Substitutions in a minibinder against Suppressor of forked domain-containing protein

The target was a metazoan Suppressor of forked domain-containing protein.

Target sequence: MPRIWMDYCQFLTEQNKITRTRRTFDRSLRSLPLTQHKRIWPLYIKFLRLHNLPETTVRVYRRYIQLCPENSEEFVDYLISIDRLDEAAIKLAEIVNKESFFSKEGKSKFQLWYELCELIAKNPDKVTSLNVEAIIRGRIKRFTDMVGQLWCSLADYHIRAGRFERTIILKSKAVTL

Starting binder: GDDDDDDDDDRRRRRRRRRRRLARALMKFLRLLEQMARMMEKIASSGGSNAGPLEEALEKAAEKVREAWDDLMRALS

Predicted structure:
């Protein structure tokens, strides 16, 4: 049955009947079991973004990512595009702190954390709800662990090259940082 | 009511100045961190060959990142 709803919503979208298409998407979601909603949400969001309906798009995105949290980056990008930067930052912080989150764009947790910090730093008067100190401190240990691993890898190289004094220096940096 | 607005305006001005100071310190820290991360990637991709000059550059970048971190922590306090 979800295929029939998808085809009908697509047909109405092609007819440019905005109000009727919105009501039809809403009816499809009420009519279908929750397990089938993931087939409808992407079409609904595509339609809403095409017609520049930002308030409805945000509400629909919030329901969508509750079911499909793997698409949260798309929502962050949308919020930025409509200048809702504080909300974008809050959602991005949720992504960074969720260890089970896997980026569809291939971004590491460090890259996502860096993007969050950059958003805050570029928009200090618009991004005001977050505890910046907690965000920075919450991820910095993982960065220092990565740096320590790099120092250890360089020390391994110097062992193979017979430069043992340099090895000792690099290992001390890995522990200190 | 309309209480003493001068005190409220002063508090708003102080909060904006703190946010701007923090933003500048954070941007400087992030820029230096990105530079250090690029050097780390170069070293990793080189497999350790030609590592001497890159190691010296990384040590200097790490020192700058430490200094920017200290500045950032002062801006947060």
């Amino acid at each position: 049955m979800p295929r029939i709803w998808m085809d009908y919503c697509q047909f109405l979208t092609e007819q440019n009947k905005i109000t009727r298409t919105r009501r039809t998407f809403d009816r499809s979601l009420r009519s279908l079991p929750l397990t089938q909603h993931k087939r409808i949400w992407p079409l609904y969001i595509k339609f809403l973004r095409l017609h520049n309906l930002p308030e409805t798009t945000v509400r629909v995105y919030r329901r969508y990512i509750q079911l499909c949290p793997e698409n949260s980056e798309e929502f962050v990008d949308y919020l930025i595009s409509i200048d809702r930067l504080d909300e974008a930052a809050i959602k991005l912080a949720e992504i960074v702190n969720k260890e089970s989150f896997f980026s569809k764009e291939g971004k590491s947790k460090f890259q996502l954390w860096y993007e969050l910090c950059e958003l805050i730093a570029k928009n200090p008067d618009k991004v005001t709800s977050l505890n910046v100190e907690a965000i920075i401190r919450g991820r910095i240990k993982r960065f220092t662990d990565m740096v320590g691993q790099l120092w250890c890898s360089l020390a391994d190289y110097h062992i193979r090259a017979g430069r043992f004094e340099r090895t000792i220096i690099l290992k001390s940096k890995a522990v200190t940082l | 009511g309309d209480d003493d607005d001068d005190d409220d305006d002063d508090r708003r001005r102080r909060r904006r100045r703190r946010r701007r100071r923090l933003a500048r310190a954070l941007m400087k820290f992030l820029r230096l961190l990105e530079q250090m991360a690029r050097m780390m990637e170069k070293i990793a991709s080189s497999g350790g060959s030609n590592a001497g000059p890159l190691e010296e550059a990384l040590e200097k970048a790490a020192e700058k990142v430490r200094e920017a971190w200290d500045d950032l922590m002062r801006a947060l306090s």

All structures and effects reported here came from prediction rather than measurement.

In the first trial, the predicted effect of p.Ala51Glu on binding was detrimental. Ala51, on the binder's second helix, had only grazed the target's Tyr157 (here, all residues numbered above 100 are the target's). Glutamate packed against His158 and formed a salt bridge with Arg163, but Glu55 lost its hydrogen bond to His158, and Leu22 left Val132. The new ion pair apparently did not repay those losses.

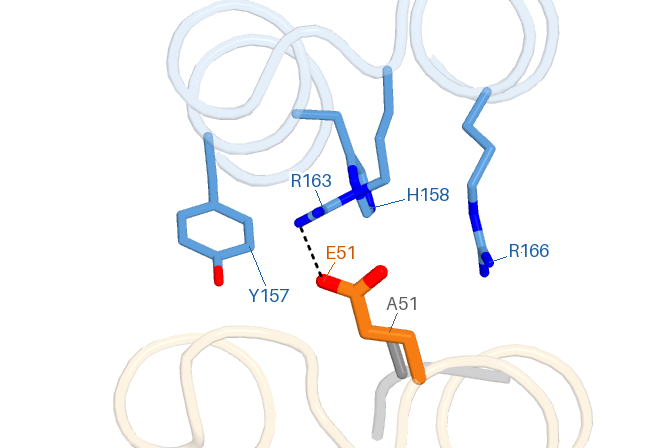
The p.Ala51Glu site, with the old side chain gray, the new one orange, and target residues Tyr157, His158, Arg163 and Arg166 blue. Dashes in these pictures mark polar contacts in a single prediction; the text counts only contacts that most of the models share.

The predicted affinity of the p.Glu59Leu variant came out behind that of the parent, the best design so far. On the second helix, Glu59 had paired with Arg166 and rested against Trp151 and Lys173. Leucine touched Arg166 and Leu170 but could not form a salt bridge. The binder also shifted, taking Met36 and Met40 off Val147, so the cost may have extended beyond the missing charge.

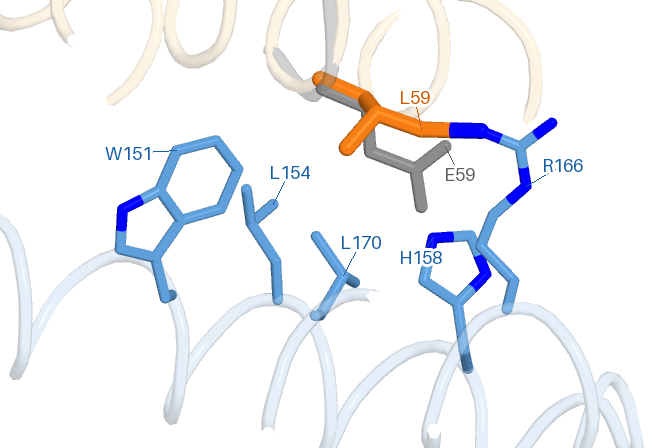
The p.Glu59Leu site with target residues Trp151, Arg166 and Leu170.

Versus the parent, p.Arg19His was predicted to bind far worse. Arg19, on the first helix, had lain against Pro124 and Thr128 in a target loop, and the variant could not be placed with confidence. Histidine may lack the reach and flexibility to follow that surface.

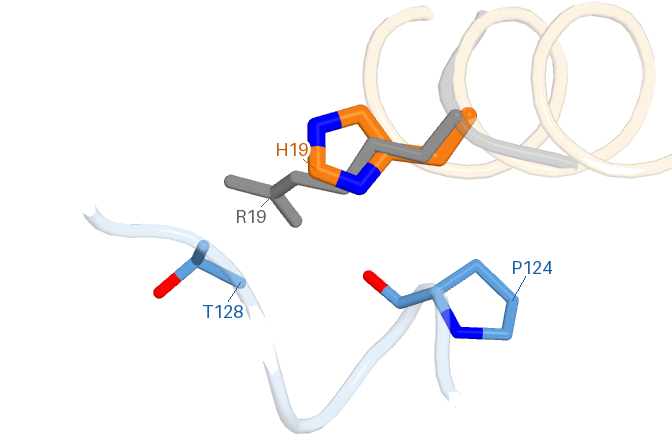
The p.Arg19His variant laid onto the parent's pose, with target residues Pro124 and Thr128.

The modelled effect of p.Leu76His was strongly detrimental. Leu76 had packed against Glu133 from the end of the second helix. The variant gave no reliable complex, though a polar ring plausibly made a poor substitute for an aliphatic side chain so near Val132 and Ile136.

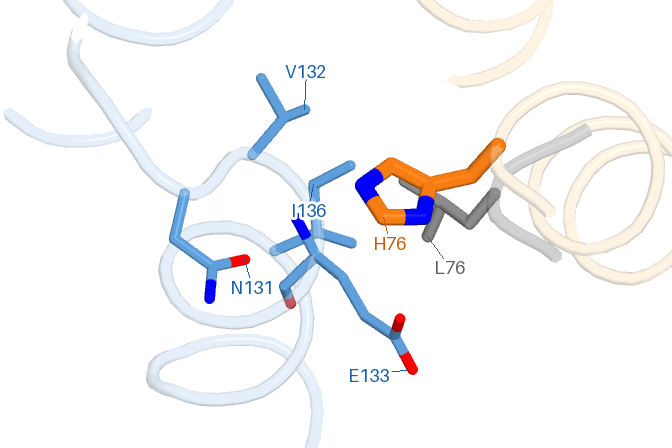
The p.Leu76His site with target residues Val132, Glu133 and Ile136.

For p.Arg20Glu, computed affinity fell behind the parent's. The first helix's salt bridge to Asp125 gave way to two neighboring negative charges, and contacts with Val132, Glu118 and Ile136 were lost elsewhere. Repulsion was the likely cause.

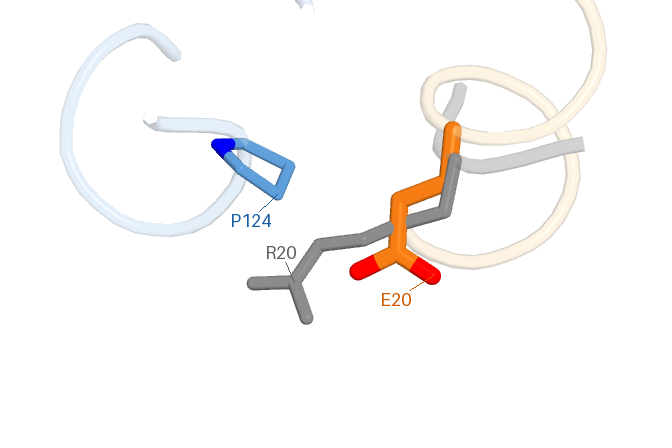
The p.Arg20Glu site with target residue Pro124.

Compared with the parent, p.Met73Phe was expected to bind worse. Met73, late in the second helix, had brushed Ile136 and Arg137. The ring settled against Arg137, while the distant salt bridge between Glu55 and Arg166 disappeared. The local contacts did not explain the decline.

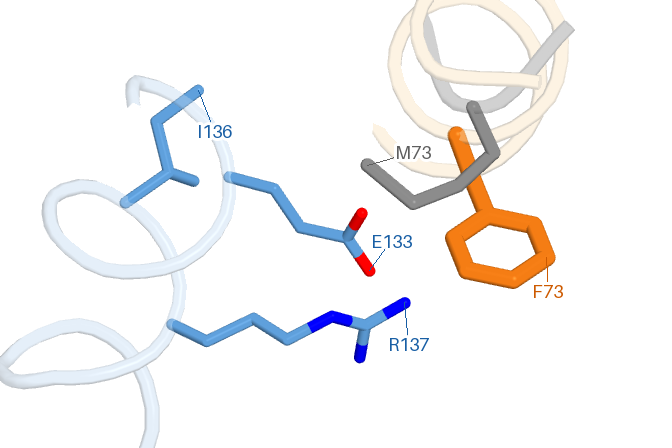
The p.Met73Phe site with target residues Glu133, Ile136 and Arg137.

Together, p.Glu34Leu/p.Gly47Arg/p.Glu55Gln had a detrimental effect on predicted binding. On the first helix, Leu34 packed against Phe110 and Tyr114 but gave up glutamate's hydrogen bond to the tyrosine. In the connecting loop, Gly47 had skimmed Tyr157, and arginine found no steady partner. Gln55 kept the hydrogen bond to His158 but, being neutral, lost the salt bridge to Arg166. The binder shifted as well, and no single substitution could be blamed.

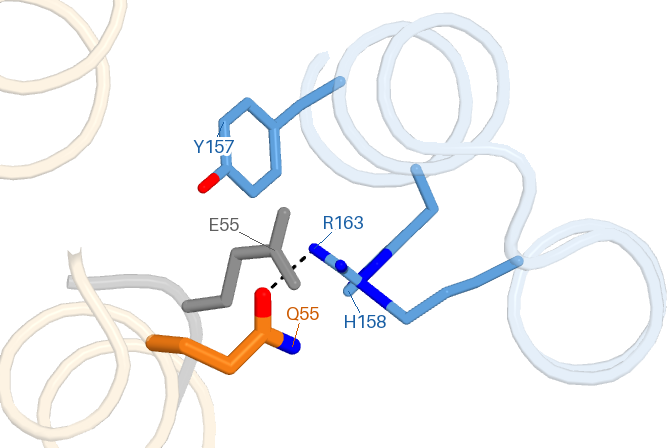
The p.Glu55Gln site with target residues Tyr157, His158 and Arg163.

The p.Asp3Gln/p.Arg16Ile/p.Leu26Met variant came out ahead in predicted affinity and became the parent. All three sites lay on the first helix. Position 3 made no lasting contact before or after. Ile16 packed on Pro124 and Asp125, where arginine had scarcely reached the aspartate. Met26 kept leucine's contacts with Cys117 and Ile136 and exchanged Ala121 for Phe143, a nonpolar setting suited to its flexible chain.

The binder moved, so that Arg18 paired with Glu133 and Arg19 hydrogen-bonded to the Val127 backbone, while Arg20 gave up its salt bridge to Asp125. Better packing at positions 16 and 26 may have helped, but neither substitution was tested alone.

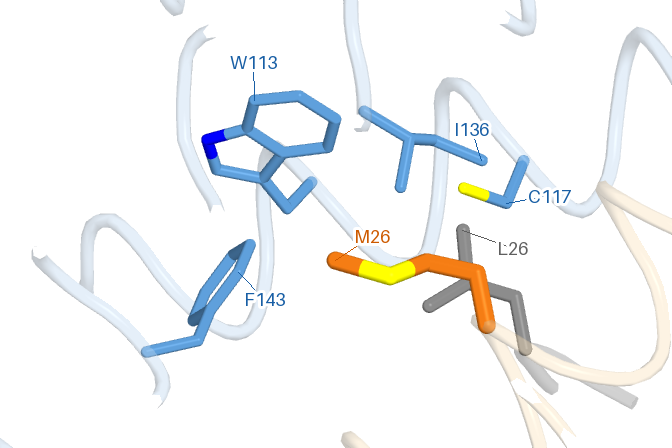
The p.Leu26Met site with target residues Trp113, Cys117, Ile136 and Phe143.

Versus this new parent, p.Ala23Phe bound far worse in the model. Ala23 had fitted its methyl group against Cys117, Ile120 and Ala121, where the first helix met a target helix. No dependable arrangement emerged with phenylalanine, probably because there was no room for a ring.

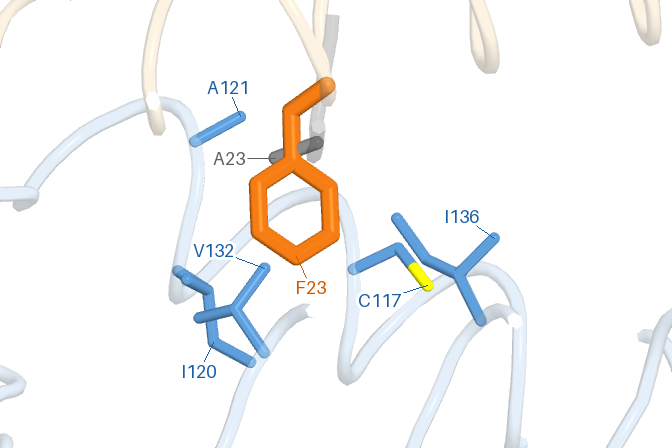
The p.Ala23Phe site with target residues Cys117, Ile120 and Ala121.

The computed effect of p.Leu22Ile/p.Met26Phe/p.Glu59Ala was about neutral, and the parent was kept. Ile22 only grazed Val132 and Glu133, against which leucine had packed. Phe26 retained methionine's partners and added Trp113, while Ala59 gave up the salt bridge to Arg166. Gains and losses may have cancelled, but that salt bridge was evidently dispensable in this combination.

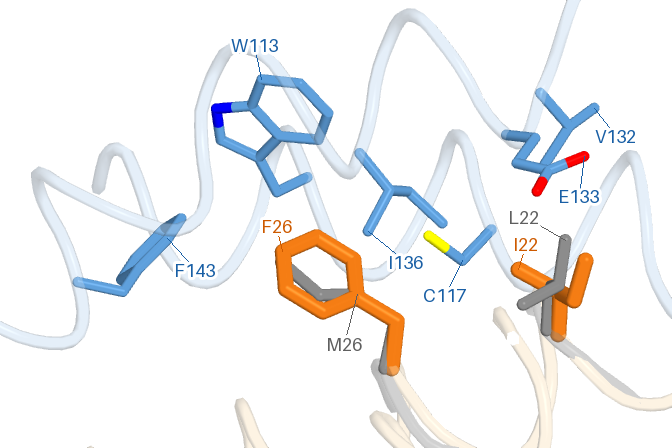
The p.Met26Phe and p.Leu22Ile sites with target residues Trp113, Cys117, Val132, Glu133, Ile136 and Phe143.

The predicted affinity of p.Leu22Ala fell far behind the parent's. Alanine lost leucine's hold on Val132 and Glu133, and the binder shifted, pulling Ile16 off Pro124 and Asp125 and separating Arg18 from Glu133. Hydrophobic bulk here seemed to keep the first helix seated, a job isoleucine may still have done in part.

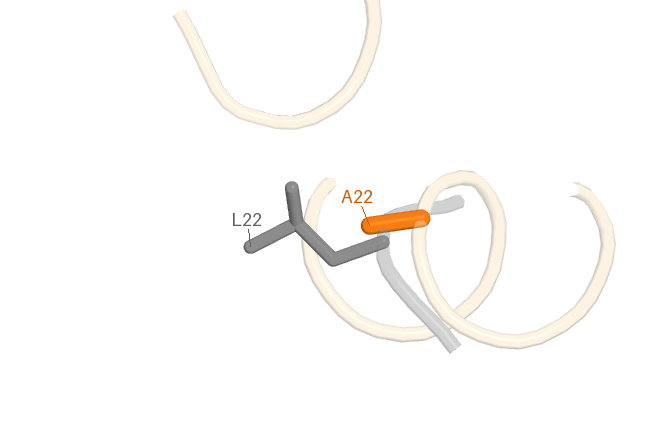
The p.Leu22Ala site, with no target residue close enough to be drawn.

Against the parent, p.Leu22Ile/p.Met40Ile/p.Glu59Ala was predicted to bind much worse. The parent's Leu22 had packed on Val132 and Glu133, Met40 on Leu154, and Glu59 had paired with Arg166; the variant had no trustworthy placement. Because the substitutions at 22 and 59 had been tolerated earlier, suspicion fell on the shorter, branched Ile40, late in the first helix. However, that earlier variant also carried Phe26, which may have compensated for them.

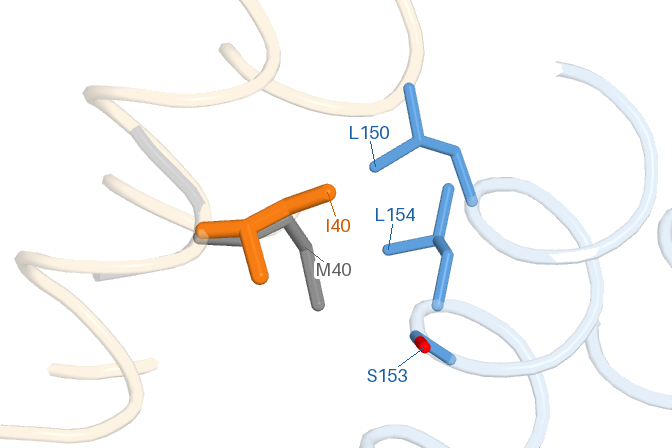
The p.Met40Ile site laid onto the parent's pose, with target residues Leu150, Ser153 and Leu154.

The effect of p.Met40Leu/p.Glu55Ala/p.Leu72Gln on modelled binding was severely detrimental. Met40 had contacted Leu154, Glu55 had engaged His158 and Arg163, and Leu72 had packed on Ile136. Alanine could make neither of glutamate's polar bonds, and glutamine brought an amide to a hydrophobic contact. With the complex too uncertain to interpret, their shares could not be separated.

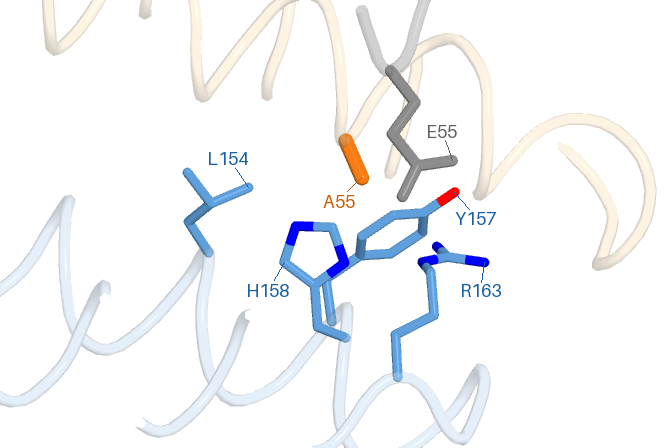
The p.Glu55Ala site laid onto the parent's pose, with target residues Tyr157, His158 and Arg163.

In computed affinity, p.Leu72Phe trailed the parent. The ring, on the second helix, packed against Ile136 just as leucine had. Elsewhere Leu33 gained Met146 and Arg19 lost Thr128. The extra bulk found no new partner, though the contacts offered no clear reason for the drop.

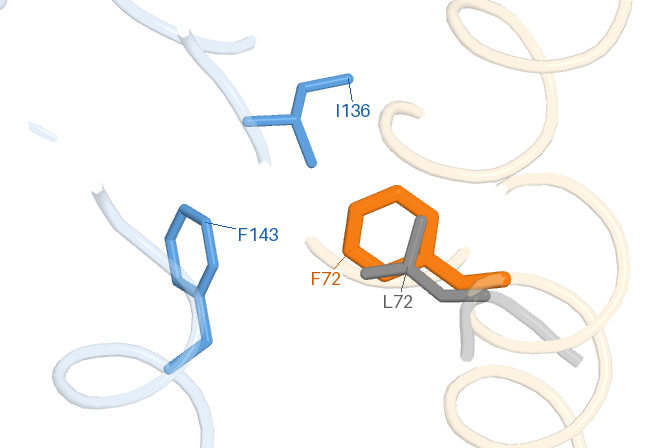
The p.Leu72Phe site with target residues Ile136 and Phe143.

Versus the parent, p.Glu34Leu was expected to bind about equally well, and it was not retained. In this parent Glu34 no longer hydrogen-bonded to Tyr114 and only skimmed Phe110 and Gln111. Leucine made no steady contact, and Arg31 lost its hydrogen bond to Tyr114. Position 34 appeared to have become peripheral.

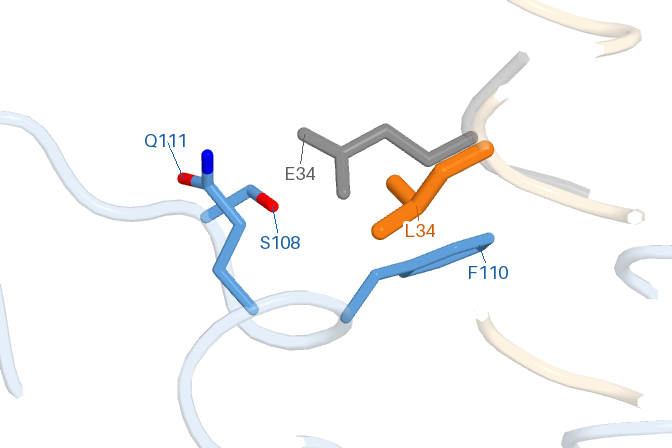
The p.Glu34Leu site with target residues Ser108, Phe110 and Gln111.

The predicted effect of p.Ile43Glu/p.Arg66Asn/p.Met73Glu was roughly neutral, leaving the parent in place. Glu43, near the end of the first helix, packed on Tyr157 as isoleucine had. On the second helix, Asn66 packed against and hydrogen-bonded to Trp151, replacing arginine's glancing contacts with Lys173, Thr176 and Leu177. Glu73 lost methionine's faint touch on Ile140. These sites seemed to tolerate polar residues, at least together.

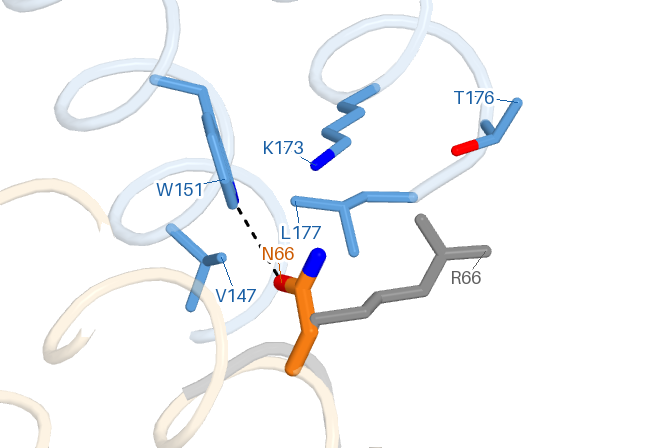
The p.Arg66Asn site with target residues Trp151, Lys173, Thr176 and Leu177.

The p.Leu33Pro variant came out far behind in predicted affinity. Leu33 had packed on Phe110 and Val147, and with proline the model found no convincing complex. Proline lacks a backbone amide hydrogen, so it probably disrupted the first helix as well as removing that packing.

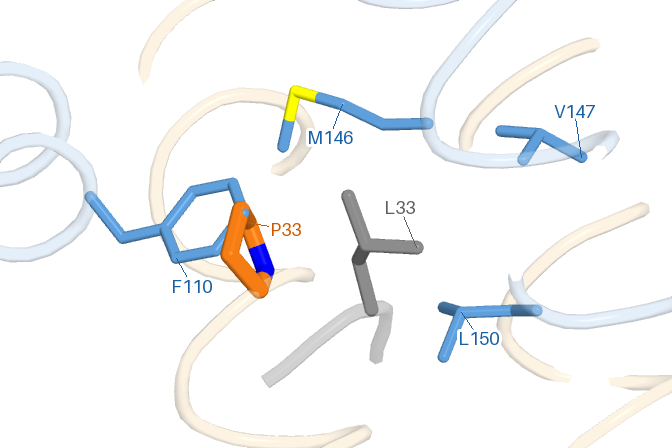
The p.Leu33Pro variant laid onto the parent's pose, with target residues Phe110 and Val147.

Relative to the parent, p.Leu30Ile was predicted to bind better, and it was kept. Isoleucine, also on the first helix, held Phe110, Trp113 and Tyr114 but dropped leucine's contact with Phe143, and Arg31 lost its hydrogen bond to Tyr114. Its shape may have suited the aromatic cluster better, but the contacts did not account for the gain.

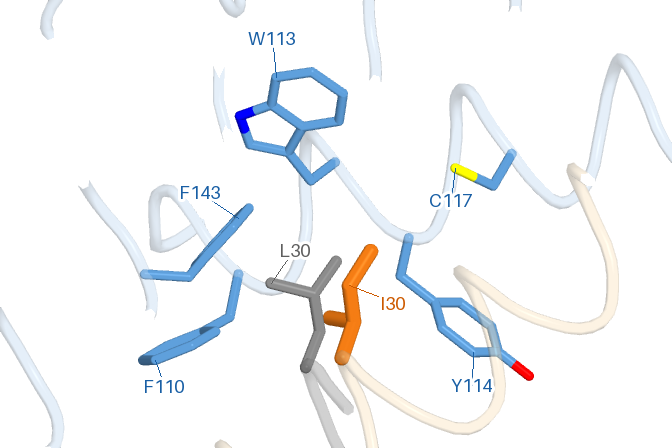
The p.Leu30Ile site with target residues Phe110, Trp113, Tyr114 and Phe143.

The best design therefore carried p.Asp3Gln/p.Arg16Ile/p.Leu26Met/p.Leu30Ile. It had a confidently modelled interface and was predicted to bind far better than the starting binder.

Final binder: GDQDDDDDDDRRRRRIRRRRRLARAMMKFIRLLEQMARMMEKIASSGGSNAGPLEEALEKAAEKVREAWDDLMRALS

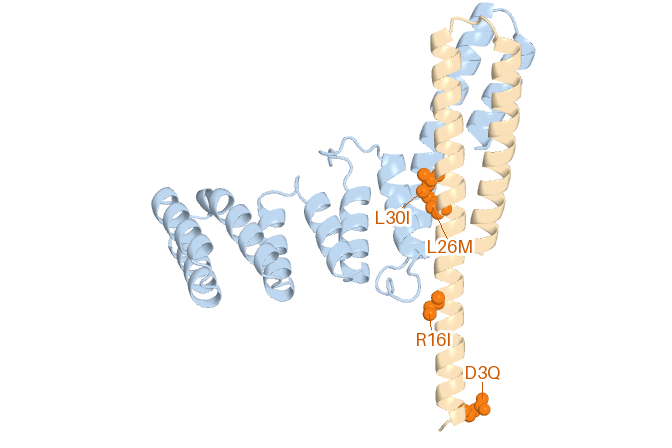
The final complex, with the target pale blue, the binder pale orange, and side chains that differ from the start as orange spheres.

For this target, the predictions favored a closely fitted hydrophobic face on the binder's first helix: leucine at 22 against Val132 and Ile136, a small alanine at 23 against Cys117, Ile120 and Ala121, isoleucine at 30 among Phe110, Trp113 and Tyr114, and leucine at 33 by Phe110 and Val147. Isoleucine at 16 by Pro124, methionine or perhaps phenylalanine at 26 by Phe143, and methionine at 40 by Leu154 were supported only by combined substitutions. On the second helix, leucine was preferred at 72 and 76, beside Ile136.

Around that core, the predictions favored keeping arginine at 19 against the Pro124 loop and, less certainly, glutamate at 55 by His158 and Arg163. Positions 34, 43, 66 and 73 allowed some latitude. They disfavored acids at 20 and 51, histidine at 19 or 76, phenylalanine at 23, 72 or 73, alanine at 22, leucine at 59 and proline within the first helix. An extra salt bridge or a larger side chain did not by itself improve predicted binding.